# An antibody against an acidic loop of a snake Sushi protein

A loop that interleaves carboxylates with hydrocarbon side chains poses a double problem. A binder must replace the water around the charges with polar partners while covering the greasy groups between them. Here the loop belongs to a Sushi domain-containing protein from Colubroidea, and the binder is an antibody Fv.

Target: MDFPLCISVRGKNCSGPPRTENGDITTLSEKLYRSGSSVEFRCQTYYAMEGQNRSFCDNGTWTKVPICLDPCVISRTELESQKIDVKDEIDVPENIFIQRGHSIELTCKTGYVLEAYSSQSAFVIQCDGTPSVIPKCKGDFKRLIL

Starting antibody: VH: DVQLQESGPSLVKPSQTLSLTCSVTGDSVSSKRWSWIRKFPGNRLEYMGYVNLFGKIVYNPSLKSRISITRDTSKNQYYLDLNSVTTEDTATYYCANPVRGYWGQGTLVTVSA VL: DIVLTQSPATLSVTPGNSVSLSCRASQSIDDKLHWYQQKSHESPRLLIKYATTLQSGIPSRFSGSGSGTDFTLSINSVETEDFGMYFCQQDGTPPLTFGGGTKLEIK

Backbone model:
């Protein structure tokens, strides 16, 4: 548990804690909080937390609240249209959510190879906060016919 | 290197619950599909079920009322519970990711009074 | 459920000869068929995935062919280490299923 450097335990009460998008406190909200008290935050499913999960009331002012970072989203429908599968998996949800800092293994369907690297069919998508770029698969006609 | 190891009892009485643990090293239990497979006397294999990286659990319908597969990411383990066993459940049980070529060594479980 | 029928049940072969093992699915599974070898007292070993793709570390005398419902595992010039059980397994439609196996034995 990380502490702010100085939290006043004698000081002004705080009103309700600040809201954070895509997250909330884990306890019932109160009208007033004593100086020195704290609340714990939790992000919604798939949202990675950045910052401290606790905010403290310090003499009428809440310490910094965490940010809940958006996940990356990949559509199964888009993957199908581009001849891409989730590697070694058949129970794929319509929306694939990838937490920030995580990745997913994908592969071109059998008979297809990566357009940019025609000797490869498998690749990894990292969720780093920028829009995911799905590489293109193209047919490998010599393998499909022969 | 990915390694799987089954652990649990080798003898279970009829009507009890068979509980097995698979310990996974070299990979995350939440990053791949992880399966339970058993081999009966007479060299017949049965795919019992799996949990995939999205948390989807799929059971063989012949076992659906009796089987439970769960996982614990903090211990990097996944589990098989098979309720109400009979002598017909005597088999060697494997934890595995078969399409990735990962298999435990197998554990023989005998169901006997 | 998709039934996989393997034939023959037992295949006797002299080392050095080539063999083919059959696996037939009760409905199309595209290329979602895998082949495993299991020797006595060992865990199964993946040989071929997705009908035709040789697993890393498996000798090139093993090959797979087929799609849809009819699949073949071929072993060119069988070696003594190849004797044991061979299973096909479908990964196209849950519940996932295995074939009944083919025992490859020395003639």
């Amino acid at each position: 548990m990380d502490f702010p450097l100085c939290i006043s335990v004698r000081g002004k009460n705080c009103s309700g804690p600040p809201r954070t998008e895509n997250g909330d406190i884990t306890t019932l909200s109160e009208k007033l909080y004593r100086s020195g008290s704290s609340v714990e935050f939790r992000c919604q499913t798939y949202y990675a937390m950045e910052g401290q999960n606790r905010s403290f009331c310090d003499n009428g002012t809440w310490t910094k609240v965490p940010i809940c970072l958006d996940p990356c989203v990949i559509s199964r429908t888009e993957l199908e249209s581009q001849k891409i599968d989730v590697k070694d998996e058949i129970d794929v949800p319509e929306n694939i959510f990838i937490q920030r800092g995580h990745s997913i293994e994908l592969t071109c369907k059998t008979g297809y190879v990566l357009e940019a690297y025609s000797s490869q069919s498998a690749f990894v998508i990292q969720c780093d906060g920028t829009p995911s770029v799905i590489p293109k698969c193209k047919g490998d006609f010599k393998r499909l016919i022969l | 290197d990915v390694q799987l190891q089954e652990s649990g009892p080798s003898l279970v009485k009829p009507s009890q619950t068979l509980s097995l643990t698979c310990s996974v090293t070299g990979d995350s239990v939440s990053s791949k599909r992880w399966s339970w497979i058993r081999k009966f006397p007479g060299n017949r294999l049965e795919y019992m079920g799996y949990v995939n990286l999205f948390g989807k659990i799929v059971y063989n319908p012949s076992l659906k009322s009796r089987i439970s597969i769960t996982r614990d990411t903090s211990k990097n383990q996944y589990y098989l519970d098979l309720n109400s066993v009979t002598t017909e459940d005597t088999a060697t049980y494997y934890c595995a990711n078969p399409v990735r070529g990962y298999w435990g060594q197998g554990t023989l479980v005998t169901v006997s009074a | 459920d998709i039934v996989l029928t393997q034939s023959p049940a037992t295949l006797s072969v002299t080392p050095g000869n080539s063999v083919s093992l059959s696996c037939r699915a009760s409905q199309s599974i595209d290329d979602k068929l895998h082949w495993y070898q299991q020797k006595s007292h060992e865990s199964p070993r993946l040989l071929i995935k997705y009908a035709t793709t040789l697993q890393s570390g498996i000798p090139s005398r093993f090959s797979g062919s087929g799609s849809g419902t009819d699949f073949t595992l071929s072993i060119n010039s069988v070696e003594t280490e190849d004797f044991g059980m061979y299973f096909c397994q479908q990964d196209g439609t849950p519940p996932l299923t295995f074939g009944g196996g083919t025992k490859l034995e020395i003639k």

All structures and binding effects below are model predictions, untested by experiment. Residues are numbered sequentially along each chain. Each step is compared with the template, the best design so far.

## Around target Asp88 to Asp91

The first step combines heavy-chain Lys32→Thr, Arg33→His and Phe54→Gln, and is strongly disfavored by the calculation. Lys32 and Arg33 formed salt bridges with target Glu105 and Glu89, respectively; both replacements hydrogen-bond to Glu89 in a shifted pose. Gln54 covers less of the hydrophobic patch than Phe54 did, and heavy-chain Arg100 loses its bridge to target Asp88. Weaker charge pairing may be responsible.

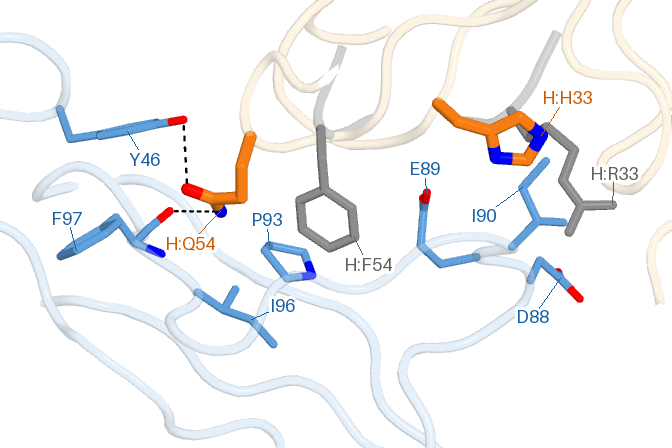
Heavy-chain Phe54→Gln and Arg33→His near target Glu89, Pro93 and Ile96, with old side chains gray, new ones orange and target residues blue. These views use one predicted model apiece and draw its polar contacts as dashes; some don't hold up in repeat predictions, and the text doesn't count them.

Heavy-chain Arg33→Gly with light-chain Asp91→Glu comes out far behind in the prediction. Glycine cannot reproduce the arginine's bonds to target Glu89 and the Asp88 backbone, while glutamate lengthens an acid beside target Ile90. The model finds no reliable arrangement.

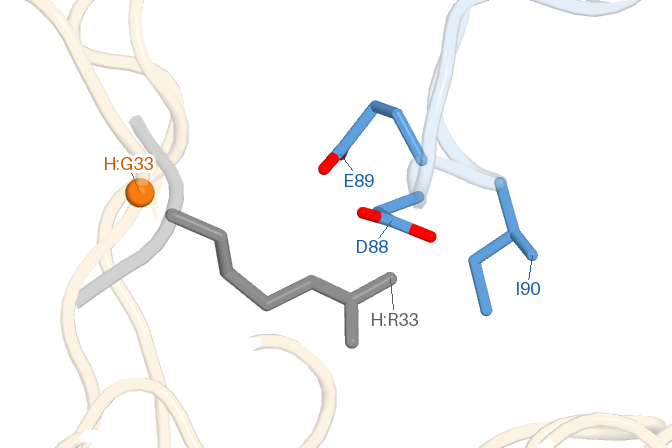
Heavy-chain Arg33→Gly overlaid on the template's pose, near target Asp88, Glu89 and Ile90.

Heavy-chain Lys32→Tyr and Tyr50→Arg together underperform badly in silico. They remove a salt bridge to target Glu105 and a ring that both touches and hydrogen-bonds to target Asp91. Arginine could in principle pair with that acid, but no credible complex emerges.

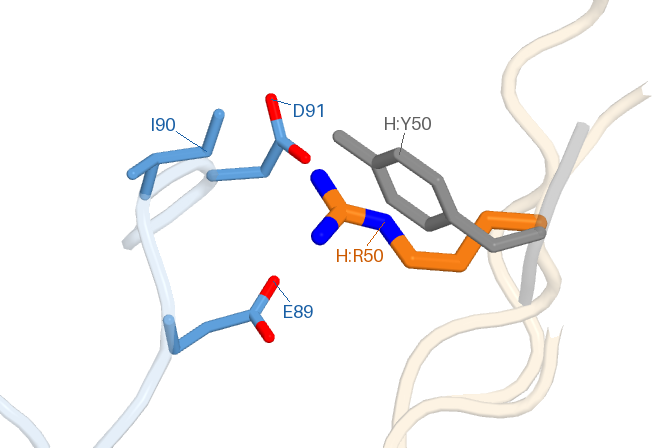
Heavy-chain Tyr50→Arg overlaid on the template's pose, near target Ile90 and Asp91.

Heavy-chain Phe54→Asn with light-chain Tyr50→Leu leaves predicted binding about unchanged, so the template stays. Phe54 lay against target Val86, Glu89, Val92, Pro93, Ile96 and Ile104; asparagine keeps Pro93 and hydrogen-bonds to Tyr46. Leucine forfeits the tyrosine's bond to target Asp88. As the pose shifts, heavy-chain Ser30 also reaches target Tyr46, perhaps offsetting the losses.

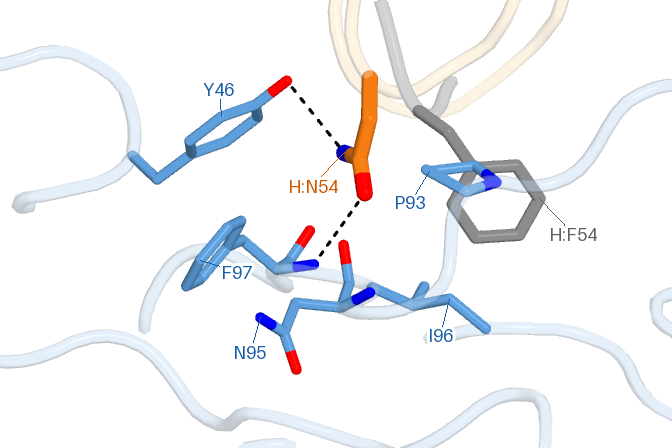
Heavy-chain Phe54→Asn near target Tyr46, Pro93 and Ile96, with the old binder overlaid on the new pose.

## The light-chain rim and the second heavy-chain loop

Light-chain Asp31→Leu and Asp91→Phe are predicted to impair binding severely. Leucine cannot keep the aspartate's hydrogen bond to target Thr110, and phenylalanine adds bulk where Asp91 only grazed target Ile90. With the docking uncertain, the cause remains open.

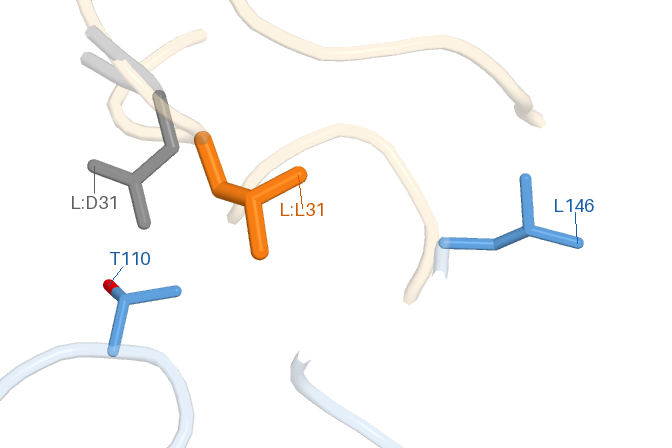
Light-chain Asp31→Leu near target Thr110 and Leu146.

Heavy-chain Leu53→Glu and Val58→Leu, with light-chain Asp31→Ser, fall well behind in the prediction and yield no dependable pose. The original residues touched target Glu89, Asp91 (faintly) and Thr110, respectively. Placing a carboxylate next to Glu89 plausibly causes repulsion.

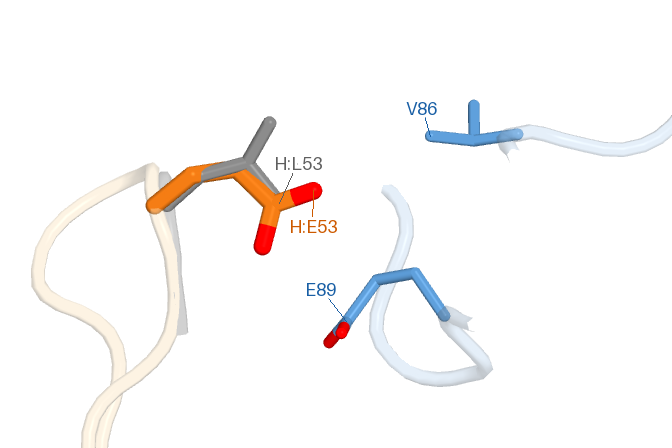
Heavy-chain Leu53→Glu overlaid on the template's pose, near target Val86 and Glu89.

The calculation heavily disfavors heavy-chain Arg33→Asn with Asn52→Lys. Both original residues bonded to target Glu89 and to the loop's backbone. Net charge is preserved, yet no convincing complex forms, suggesting that the placement of polar groups matters.

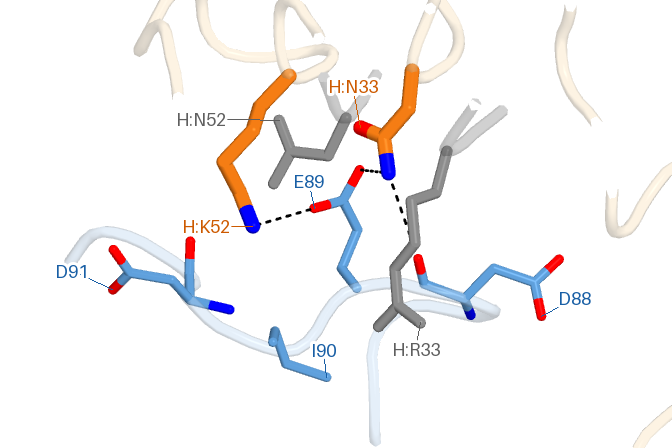
Heavy-chain Arg33→Asn and Asn52→Lys near target Asp88, Glu89, Ile90 and Asp91.

Heavy-chain Leu53→Arg with light-chain Leu96→Val outperforms the template in silico and replaces it. Arg53 keeps the leucine's contact with target Glu89, adds backbone hydrogen bonds involving Glu89 and Ser103, and reaches Ile104. Valine, like leucine, only brushes target Ile90. Heavy-chain Arg33 trades its polar bonds for contact with that isoleucine. A long cation suits this acidic surface and probably contributes, though it is not tested alone.

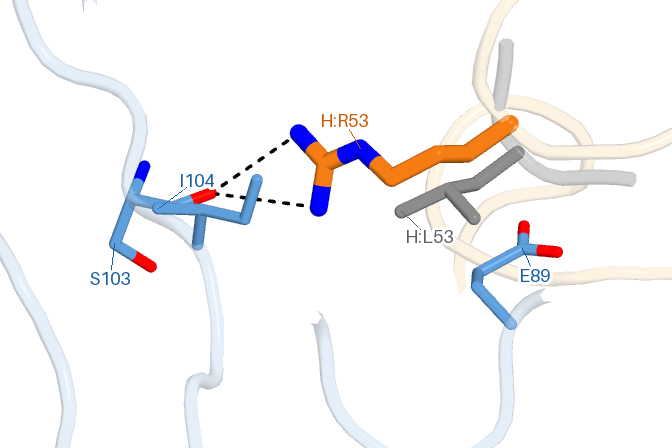
Heavy-chain Leu53→Arg near target Glu89, Ser103 and Ile104.

## The flanks of target Ile90

Heavy-chain Val58→Ala with light-chain Val96→Ile makes no appreciable difference in the prediction and is not retained. Alanine loses a faint contact with target Asp91, isoleucine settles against target Ile90, and heavy-chain Arg53 no longer rests on target Glu89. These small changes may cancel.

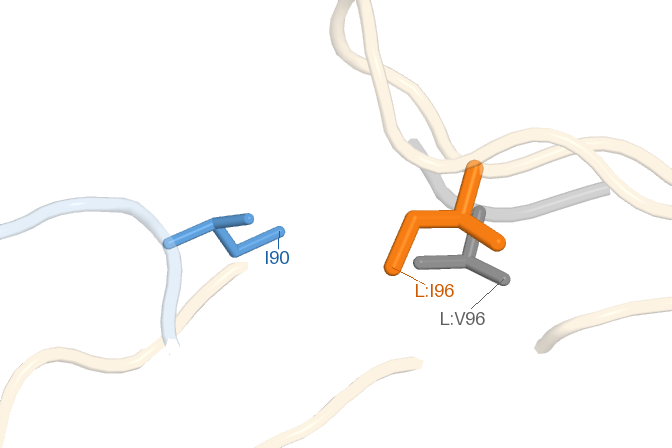
Light-chain Val96→Ile beside target Ile90.

Heavy-chain Lys56→Ser with light-chain Tyr50→Trp is predicted to diminish binding sharply. Serine removes a cation lying against target Asp91, and tryptophan replaces the hydroxyl bonded to target Asp88 with a larger ring system. Lost charge or crowding could explain why the model cannot place the antibody with confidence.

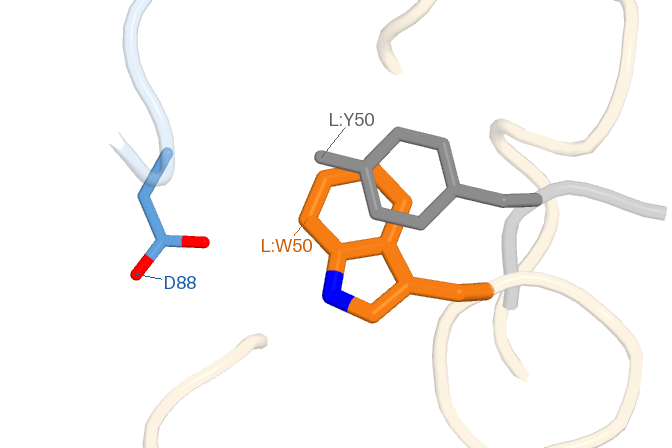
Light-chain Tyr50→Trp beside target Asp88.

Heavy-chain Arg33→Lys, Tyr50→Met and Arg100→Tyr underperform by a wide margin in silico, leaving the pose unresolved. Arg33 and Tyr50 both contacted target Ile90. Methionine cannot supply the hydroxyl that bonded to target Asp91, nor tyrosine the charge that paired with Asp88 and Glu105.

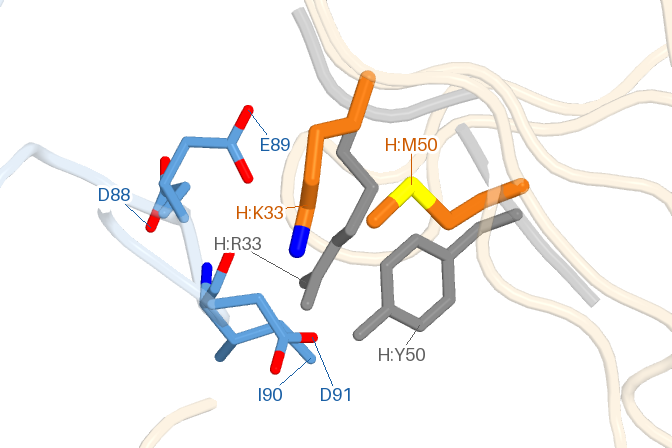
Heavy-chain Arg33→Lys and Tyr50→Met overlaid on the template's pose, near target Glu89, Ile90 and Asp91.

Heavy-chain Arg33→Ile with Arg100→Asn is also strongly disfavored by the calculation, with no trustworthy geometry. Isoleucine might suit target Ile90, but the pair strips two positive charges from an acidic site, including the partner of target Asp88 and Glu105.

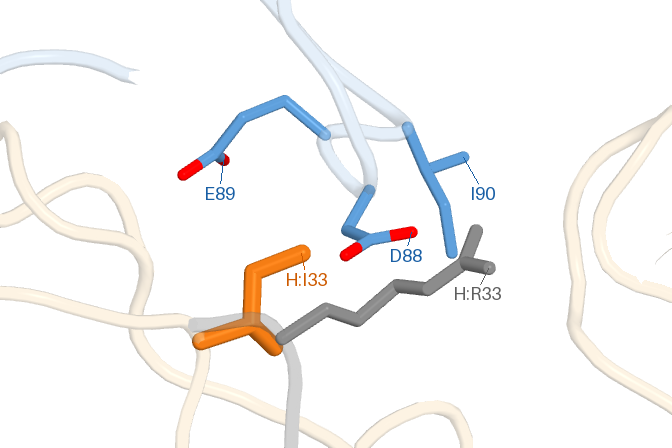
Heavy-chain Arg33→Ile near target Asp88, Glu89 and Ile90.

## From target Tyr46 to the acidic loop

Heavy-chain Phe54→Gly, with light-chain Asp31→Gly and Tyr50→Phe, is predicted to improve binding and becomes the template. Gly54 gives up the hydrophobic patch and merely skims target Tyr46 and Pro93, while Gly31 loses the bond to target Thr110. Phe50 exchanges a hydrogen bond to target Asp88 for packing against Asp88 and Ile90. The pose shifts, bringing heavy-chain Ser30 onto target Tyr46, as with Asn54 earlier. Removing the ring at position 54 may permit this seating, but the credit cannot be divided.

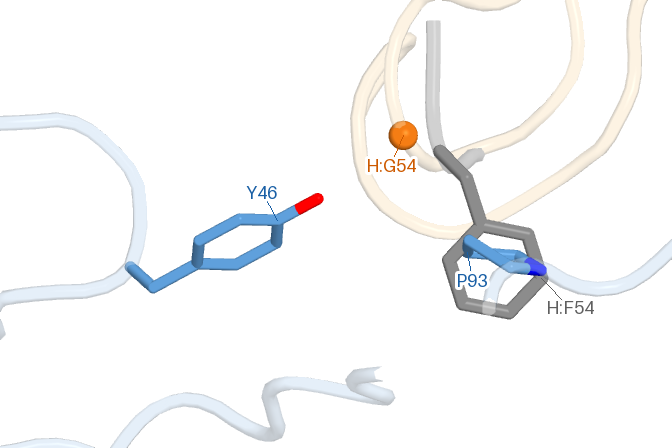
Heavy-chain Phe54→Gly near target Tyr46 and Pro93, with the old binder overlaid on the new pose.

Heavy-chain Gly54→Asp and Val58→Leu, with light-chain Asp91→Tyr, come out far behind in the prediction. Aspartate adds charge near target Tyr46 and Pro93, leucine enlarges a marginal neighbor of target Asp91, and tyrosine replaces a residue now packed against target Ile90. No reliable structure shows which matters.

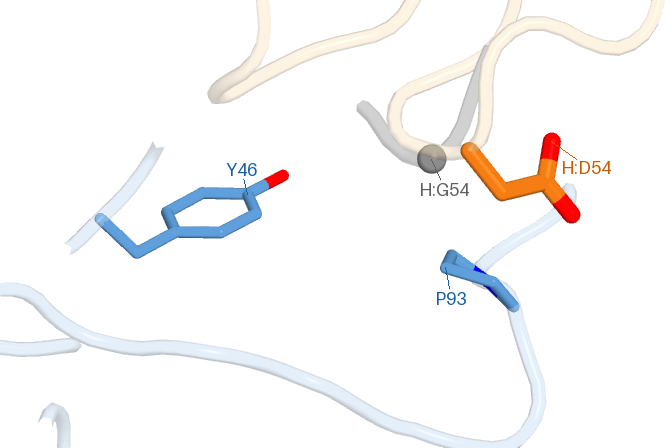
Heavy-chain Gly54→Asp overlaid on the template's pose, near target Tyr46 and Pro93.

Heavy-chain Arg33→Phe with Arg100→Asp is predicted to impair binding greatly. Arg33 is now only lightly engaged, but Arg100 bridges to target Glu89 and hydrogen-bonds to the Lys87 and Asp88 backbone. Reversing its charge probably repels the loop, and the docking becomes indeterminate.

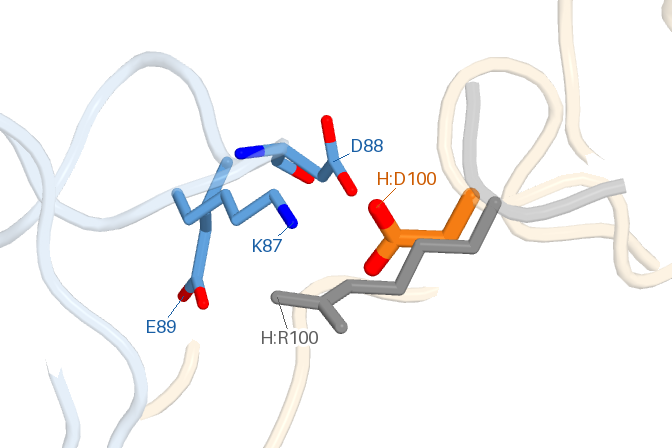
Heavy-chain Arg100→Asp overlaid on the template's pose, near target Lys87, Asp88 and Glu89.

Heavy-chain Lys32→Ala and Tyr50→Arg, with light-chain His34→Val, markedly underperform in silico and give no settled pose. Lys32 and His34 only graze target Glu89 and Ile90, respectively, so suspicion falls on losing the tyrosine's ring and hydrogen bond at target Asp91.

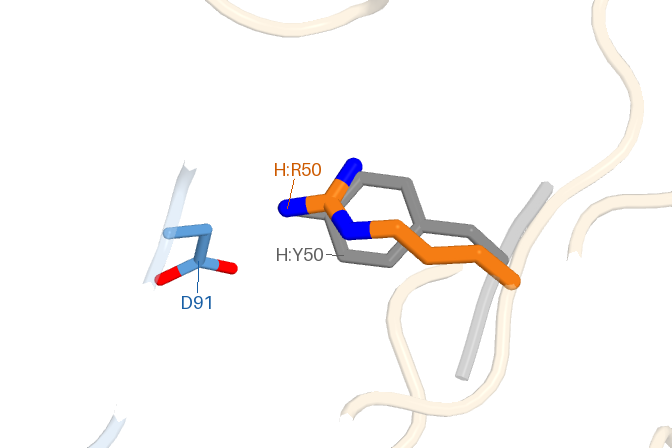
Heavy-chain Tyr50→Arg overlaid on the template's pose, beside target Asp91.

## What the site asks of a binder

The best design carries heavy-chain Leu53→Arg and Phe54→Gly with light-chain Asp31→Gly, Tyr50→Phe and Leu96→Val. It comes out far ahead of the start in the prediction, with a confidently modelled interface.

Final antibody: VH: DVQLQESGPSLVKPSQTLSLTCSVTGDSVSSKRWSWIRKFPGNRLEYMGYVNRGGKIVYNPSLKSRISITRDTSKNQYYLDLNSVTTEDTATYYCANPVRGYWGQGTLVTVSA VL: DIVLTQSPATLSVTPGNSVSLSCRASQSIDGKLHWYQQKSHESPRLLIKFATTLQSGIPSRFSGSGSGTDFTLSINSVETEDFGMYFCQQDGTPPVTFGGGTKLEIK

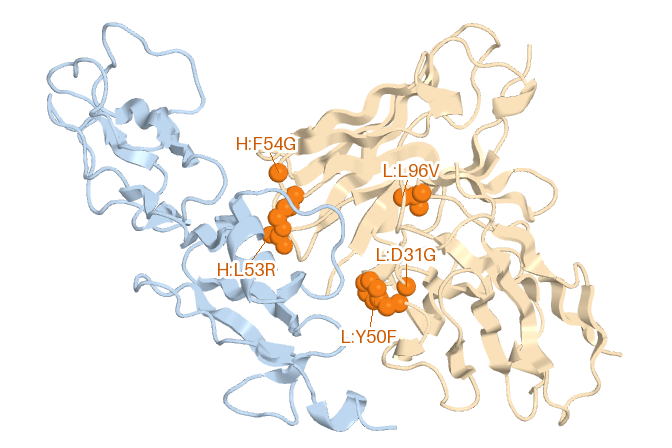
The final complex, with the target pale blue, the binder pale orange and side chains that differ from the start as orange spheres.

The predictions favor a cation for each of the loop's exposed acids. Heavy-chain Arg53 and Arg100 pair with target Glu89, heavy-chain Lys56 with target Asp91, and light-chain Lys49 with target Asp88. Heavy-chain Tyr50 and Asn52 add hydrogen bonds to the same Asp91.

Nonpolar surface is covered too: light-chain Phe50, Lys32 and Asp91 meet target Ile90, and heavy-chain Arg53 lies on target Pro93 and Ile96. Glycine at heavy-chain position 54 accompanies a pose in which heavy-chain Ser30 and Arg53 hold target Tyr46.

The predictions argue against adding acids at heavy-chain positions 53, 54 or 100, enlarging light-chain Asp91, or replacing heavy-chain Arg33, Tyr50 or Arg100. Arg33 appears to matter despite its slight final contacts. Because every mutation came with others, these preferences remain inferences from combinations.